A loop tryptophan sits among several phenylalanines on one face of the target, an AIG2 family protein from Methanohalobium. A helical minibinder of 74 residues is modelled against this face. All structures here are computed, so every effect on binding is a prediction rather than a measurement.

Target sequence: MYVFVYGTLKSGCVNSNLLNDADFISSASTIDKYTMLDFGIFPGVVEGNTSKIYGEVYDVDFNTLVSIDEFEGVWFCRDEVRLDNNIIAYMYFLVQIPDAFDNKYEIVESGNWQC

Starting binder: FDWEKEFEKMSREERMEFIFTLIEILQNQTGLEFDVDEGMTEEELEEIARELEEHGGDPNIVELLKKLIPKYFQ

Modelled complex:
Amino acid sequence: MYVFVYGTLKSGCVNSNLLNDADFISSASTIDKYTMLDFGIFPGVVEGNTSKIYGEVYDVDFNTLVSIDEFEGVWFCRDEVRLDNNIIAYMYFLVQIPDAFDNKYEIVESGNWQC
Amino acid sequence: FDWEKEFEKMSREERMEFIFTLIEILQNQTGLEFDVDEGMTEEELEEIARELEEHGGDPNIVELLKKLIPKYFQ
């Protein structure tokens, strides 16, 4: 199963250990455009038309996918996206945000978040 | 985004709500549950932060939480 990660799960970022048992496939970007928000401590992607999203593709087993789902919690939900390398992968979309974070972000115009 | 600077702009009520939100995020990540309220002491909140860190809470969120707790009680 392919998972495309753009935030704190990326190689060299603070939560990359969740992918320790996964196989790195490649860097990639989404075919479609979205809007990436940076909350300072993590990014999130919502529907929008700001940029492609840049990140990394991993081949994960079911146990790893469950672990990522649990870590992402109720604020993120995964859906399939087409990538520029012809892979279809799961990407985590921000579907809910706590009130305390409302309007407390910056737009990542490039679509490429750096930890 | 600079949460320490933003925190300084918040009301006292907003500051505590933000701390509770960080704890909620970490609880979702770790599976731990704490009964938090506005009556908690600085020491009680710092113990919660330590427990969340030990059980795999996001290090960036834990670091921010640890910085903001003492600022709330100043």
């Amino acid at each position: 199963m392919y998972v495309f990660v753009y935030g704190t799960l990326k190689s060299g970022c603070v939560n990359s250990n969740l992918l320790n048992d996964a196989d790195f496939i490649s860097s990639a970007s989404t075919i479609d455009k979205y809007t990436m928000l940076d909350f300072g401590i993590f990014p999130g992607v919502v529907e929008g038309n700001t940029s492609k999203i840049y990140g990394e593709v991993y081949d994960v087993d079911f146990n790893t996918l469950v672990s990522i789902d649990e870590f992402e919690g109720v604020w993120f939900c995964r859906d399939e996206v087409r990538l520029d390398n012809n892979i279809i992968a799961y990407m985590y979309f921000l579907v809910q945000i706590p009130d305390a974070f409302d309007n407390k972000y910056e737009i990542v115009e490039s679509g490429n978040w750096q930890c | 985004f600079d949460w320490e600077k933003e925190f300084e702009k918040m009301s006292r009520e907003e500051r505590m709500e933000f701390i509770f939100t960080l704890i909620e995020i970490l609880q979702n990540q770790t599976g731990l549950e704490f009964d938090v309220d506005e009556g908690m002491t600085e020491e009680e909140l710092e113990e919660i932060a330590r427990e969340l860190e030990e059980h795999g809470g996001d290090p960036n969120i834990v670091e921010l939480l640890k910085k903001l707790i003492p600022k709330y009680f100043q």

Mutations are always in the binder. Each mutant is built from and compared with the template, meaning the best design so far.

Problem: Binder W3 hydrogen-bonds to the backbone of target F39 and rests against F101 and K104, while binder F18 touches target A100 and F101. Is predicted binding lost with W3N and F18M?

Solution: No, it is gained, and both mutations enter the template. N3 bonds to the target backbone at both F39 and I41, and M18 keeps the partners of F18. Binder F1 gains contacts with target D38, F39 and E106, though binder I25 leaves target F101. The small amide may let the binder's N-terminus settle closer, but neither mutation can be credited alone.

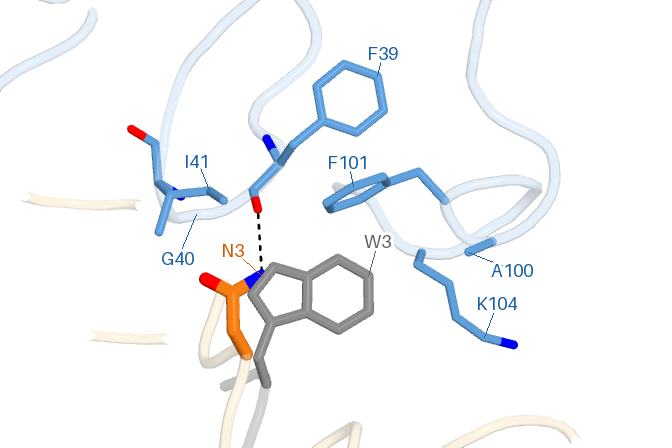
W3N, with the old side chain gray, the new one orange, and target residues including F39, I41 and F101 blue. Dashes in these pictures mark polar contacts in a single prediction; the text goes by what most predictions agree on, which may be fewer bonds.

Problem: Binder F1 lies against target F39, G40, K104, Y105 and E106, and its backbone bonds to target D38. Binder M18 touches target A100 and F101. Do F1L and M18F strengthen modelled binding?

Solution: No, it gets weaker. Both new side chains keep the same neighbours, but the D38 bond disappears, as does the packing of binder E6 against target K104 and binder N60 against target I41. Leucine may seat the terminus less well, although M18F could share the blame.

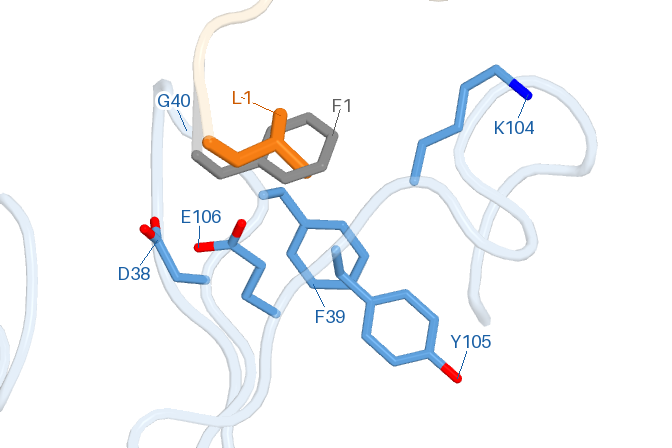
F1L beside target D38, F39 and K104.

Problem: Binder F1 bridges two target stretches, D38 to G40 and K104 to E106. True or false: relative to the template, F1I is predicted to favor binding.

Solution: False; it is predicted to disfavor binding. I1 loses target D38 and K104, and binder E6 also loses its packing against that lysine, although binder I25 reaches target P98. A branched aliphatic group probably fills this space less well than a flat ring.

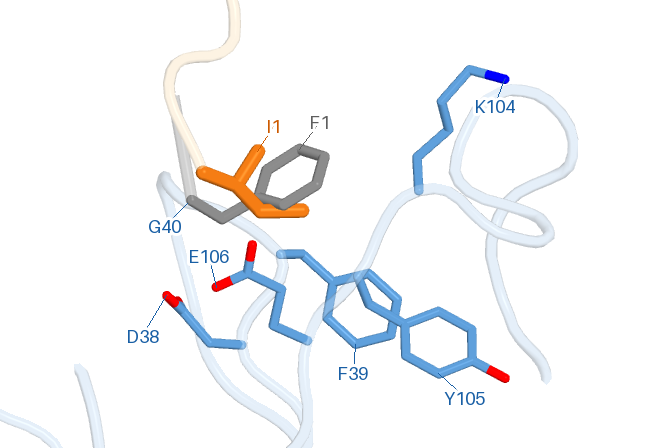
F1I among target F39, G40, K104 and Y105.

Problem: Binder N3 bonds to the target backbone at F39 and I41, and binder T21 nestles against target P98, A100 and F101. Quick question: do N3W and T21S improve computed binding?

Solution: No, the mutant is computed to bind worse. W3 regains target F101 and K104 but gives up the I41 bond, and S21 loses A100. Binder F1 also loses target D38, F39 and Y105. The bulky indole may displace the terminus, though its effect cannot be separated from that of removing threonine's methyl group.

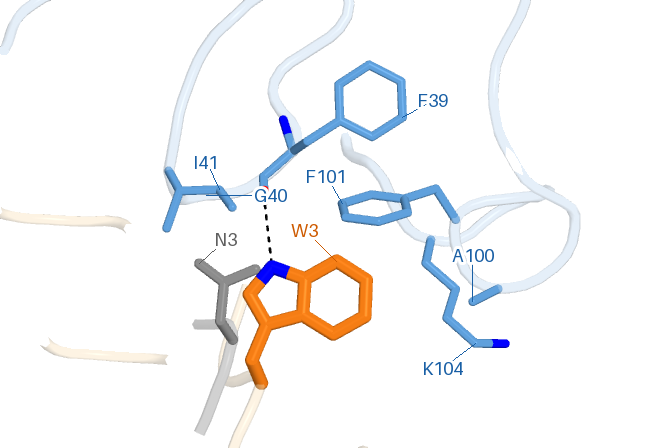
N3W near target F39, I41, F101 and K104.

Problem: The partners of binder N3 are backbone groups of target F39 and I41. Evaluate N3L as a prediction: better binder, worse binder, or equivalent?

Solution: A far worse predicted binder, with no reliable placement on the target. Leucine is close to asparagine in size, but its side chain cannot form hydrogen bonds. This suggests that the target loop needs a polar partner for its backbone.

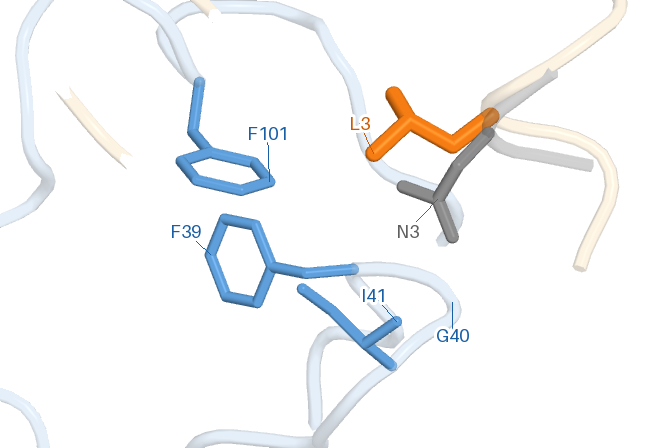
N3L laid onto the template's pose, beside target F39, G40 and I41.

Problem: The ring of binder F1 has both aromatic and charged target neighbours, including F39, K104 and E106. Is F1R expected to be affinity-enhancing or affinity-reducing?

Solution: It is expected to be reducing. R1 forms a salt bridge with target E106 but abandons every other partner of F1. Packing also lapses between binder E6 and target K104, and between binder N60 and target I41. One ion pair apparently cannot replace the broad fit of the ring.

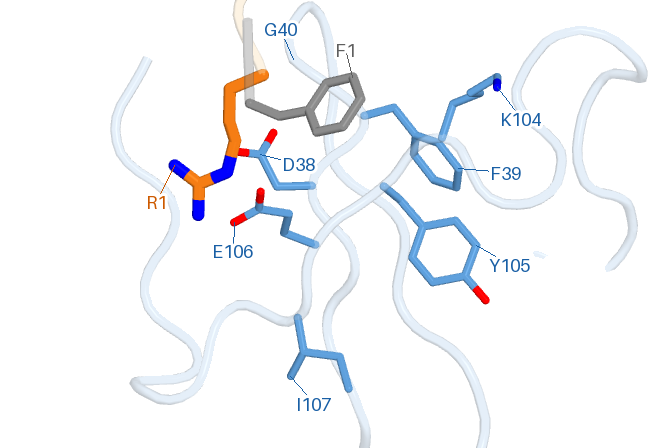
F1R with target D38, F39, K104 and E106.

Problem: Binder I25, on helix 2, leans on the target's loop tryptophan, W75. Is predicted binding lost with I25L?

Solution: No, it is preserved at about the same level, and the template keeps isoleucine. L25 touches target F42 as well as W75. Binder T21 gains contact with the tryptophan while binder E24 and N28 lose it, so the gains and losses may cancel.

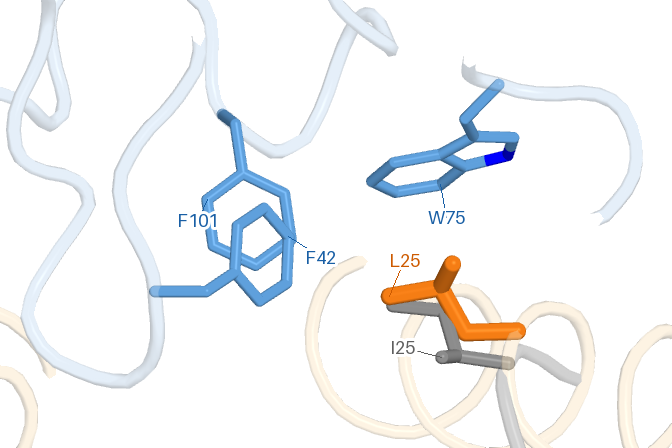
I25L facing target F42, W75 and F101.

Problem: Binder F1 lies between the target loops carrying F39 and K104, and binder M18 meets target A100 and F101. Do F1N and M18V strengthen modelled binding?

Solution: No, it gets far weaker, and the complex has no dependable arrangement. Asparagine lacks the ring's nonpolar surface, while valine is shorter than methionine and less suited to a helix. Either mutation, or both, could be responsible.

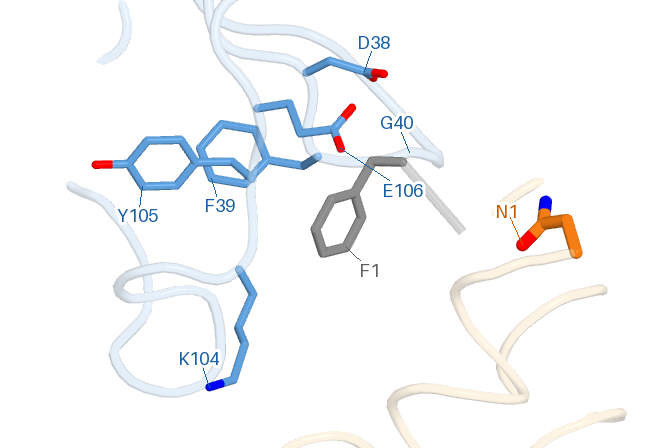
F1N laid onto the template's pose, among target F39, K104 and Y105.

Problem: Binder L22 touches target F101, while binder D58 hydrogen-bonds to target N15 and lies against F71. True or false: relative to the template, L22W with D58I is predicted to favor binding.

Solution: False; the pair is predicted to disfavor it greatly, leaving no trustworthy model of the contacts. Tryptophan may crowd the space that leucine fits, and isoleucine cannot supply aspartate's hydrogen bond. Their separate costs are unknown.

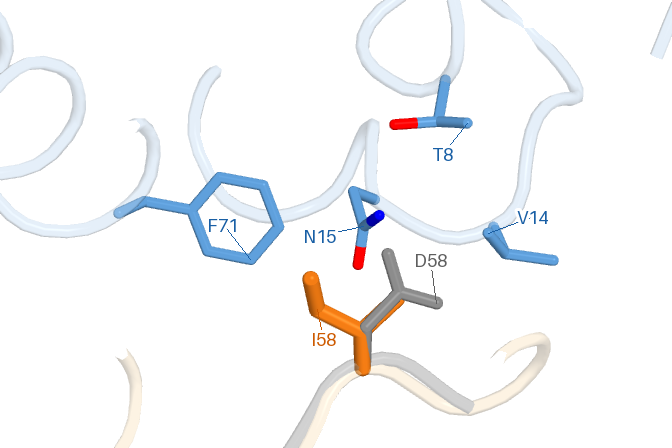
D58I laid onto the template's pose, near target V14, N15 and F71.

Problem: Binder F1 combines a backbone bond to target D38 with packing that extends to target Y105 and E106. Quick question: does F1Q improve computed binding?

Solution: No, computed binding declines. Q1 keeps target F39 and G40 and bonds to the backbone of K104, but loses D38, Y105 and E106. Binder E6 and N60 lose packing too. As with arginine, a new polar link seems a poor trade for the ring.

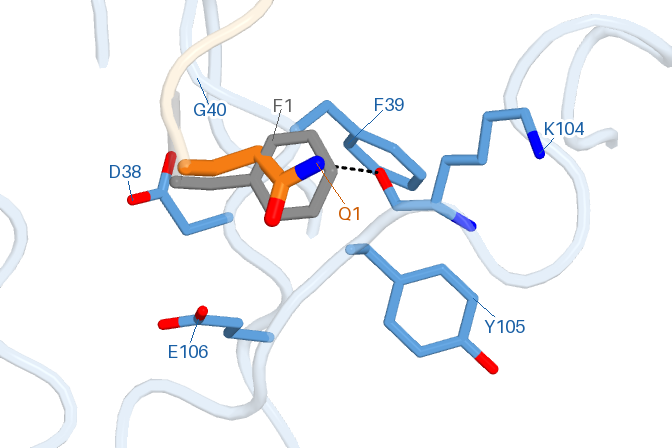
F1Q beside target F39, G40 and K104.

Problem: Binder E6 lies along target K104 and forms a salt bridge with it, while binder E24 touches target W75. Evaluate E6Y with E24M as a prediction: better binder, worse binder, or equivalent?

Solution: A much worse predicted binder, whose position on the target becomes uncertain. Tyrosine cannot replace the negative charge facing the lysine. That is a plausible cause, but E24M may also contribute.

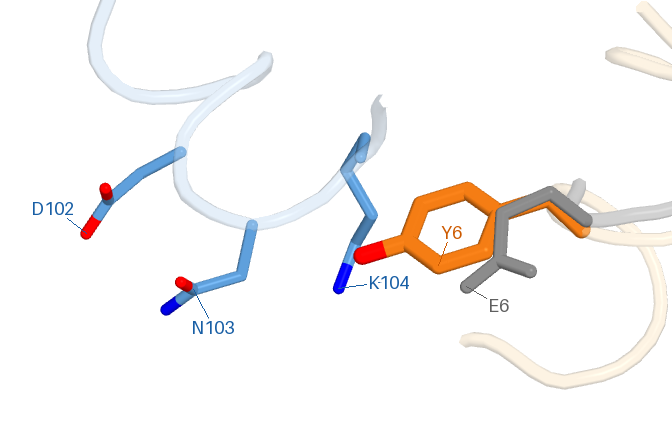
E6Y laid onto the template's pose, near target D102, N103 and K104.

Problem: Binder T21 fits against target P98, A100 and F101. Is T21N expected to be affinity-enhancing or affinity-reducing?

Solution: It is expected to be strongly reducing. N21 retains only target A100, binder M18 loses target F101, and binder E6 loses its packing against target K104. This largely nonpolar patch probably suits threonine's compact, methyl-bearing branch better than an amide.

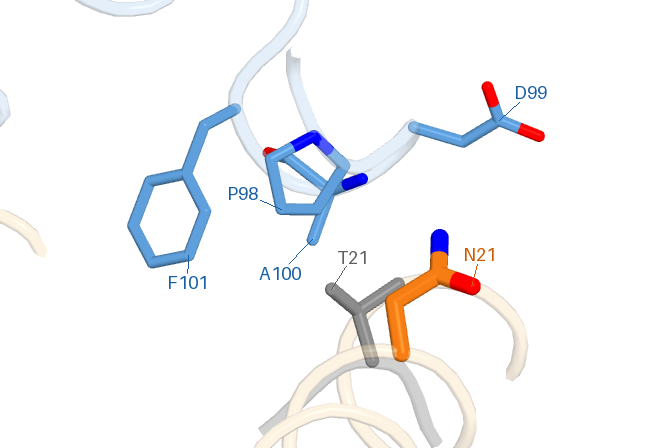
T21N against target P98, A100 and F101.

Problem: Binder E6 offers target K104 both packing and an opposite charge. Is predicted binding lost with E6I?

Solution: Yes, it declines sharply, and no convincing bound structure emerges. This time the mutation at position 6 stands alone. Both uncharged replacements occur in mutants that fare badly, which supports the inference that the salt bridge helps position the binder.

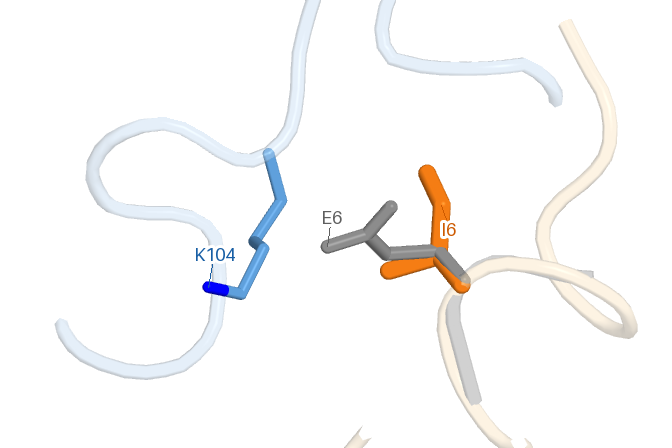
E6I laid onto the template's pose, beside target K104.

Problem: The only target partner of binder I25 in the template is W75. Does I25M strengthen modelled binding?

Solution: Yes, modelled binding strengthens, and I25M joins the template. M25 touches target F42 and W75. Leucine reaches the same pair, but methionine does so without costing binder E24 and N28 their contacts. Its flexible, unbranched chain may fit the rings with less disturbance.

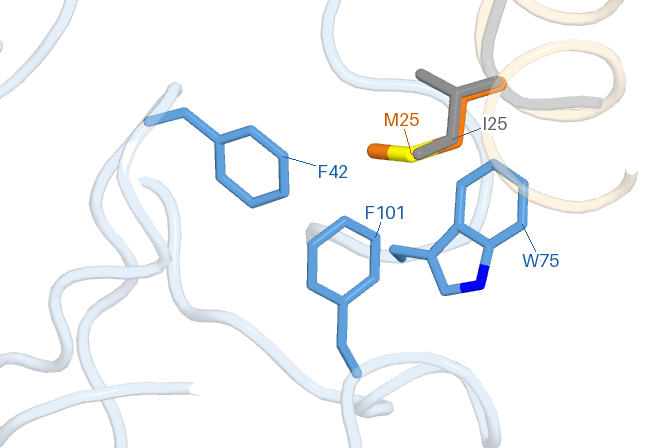
I25M facing target F42, W75 and F101.

Problem: Binder N60, on helix 4, touches target V14 and I41 and hydrogen-bonds to the I41 backbone. True or false: relative to the template, N60A is predicted to favor binding.

Solution: True, and N60A is carried forward. A60 only grazes target V14 and I41, so local contacts do not explain the gain. Elsewhere, binder T21 gains a bond to the backbone of target A100 and binder M25 reaches target P98, although binder E24 nears the like-charged target D99. The smaller residue may allow helix 2 to seat better.

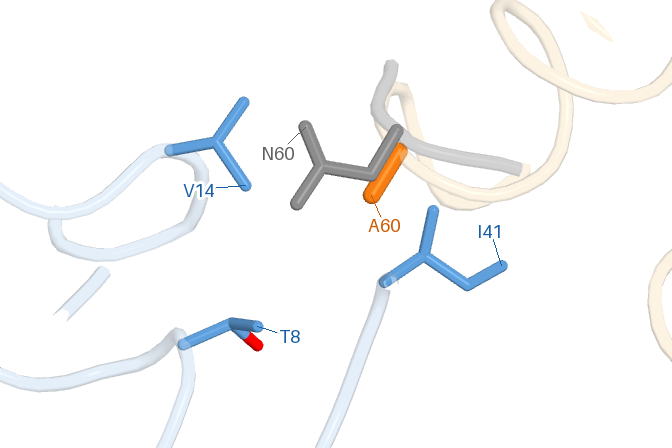
N60A near target T8, V14 and I41.

Problem: Binder E24 rests on target W75, close to the negative charge of target D99. Quick question: does E24I improve computed binding?

Solution: No, it stays about the same, and the template is unchanged. I24 keeps the tryptophan contact and removes the like-charge pairing, while binder M25 gains target F101. Any repulsion from D99 therefore seems to cost little.

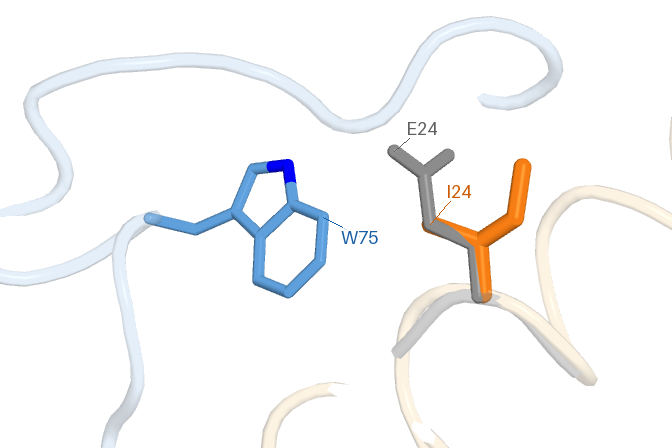
E24I beside target W75.

Problem: Binder E24 still has target W75 and D99 as neighbours. Evaluate E24N as a prediction: better binder, worse binder, or equivalent?

Solution: Roughly equivalent in predicted binding, so glutamate stays. N24 also touches target W75. Acidic, nonpolar and neutral polar side chains all keep this contact, suggesting that it makes few chemical demands.

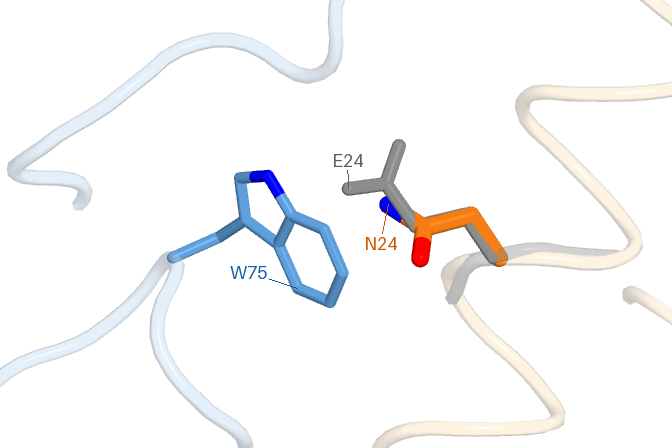
E24N beside target W75.

The best design overall carries W3N, F18M, I25M and N60A. It is predicted to bind far better than the starting binder, and its interface is modelled with confidence.

Final binder: FDNEKEFEKMSREERMEMIFTLIEMLQNQTGLEFDVDEGMTEEELEEIARELEEHGGDPAIVELLKKLIPKYFQ

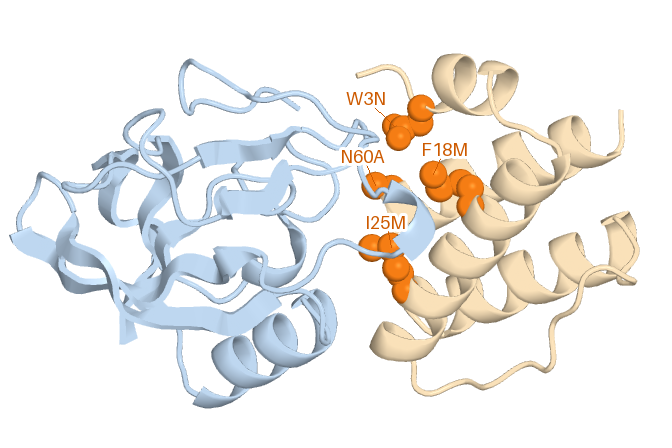
The whole final complex, with the target pale blue, the binder pale orange, and side chains that differ from the start as orange spheres.

Against this target, the predictions favor a binder whose N-terminus combines three kinds of chemistry. Phenylalanine at position 1 spans the target's F39 and K104 loops, asparagine at 3 bonds to the target backbone at F39 and I41, and glutamate at 6 pairs with target K104.

On binder helix 2, they favor threonine at 21 against target P98, A100 and F101, and flexible methionine at 25 against target F42 and W75. Position 24 is tolerant, and at 60 a small alanine is preferred to asparagine despite the lost hydrogen bond. Binder M18 and L22 cover target F101 and binder D58 bonds to target N15, but these positions change only in paired mutations, so their individual worth is uncertain.

The predictions argue against aliphatic or polar replacements for the ring at binder position 1, leucine at 3, loss of the negative charge at 6, asparagine at 21, and the combination of L22W with D58I.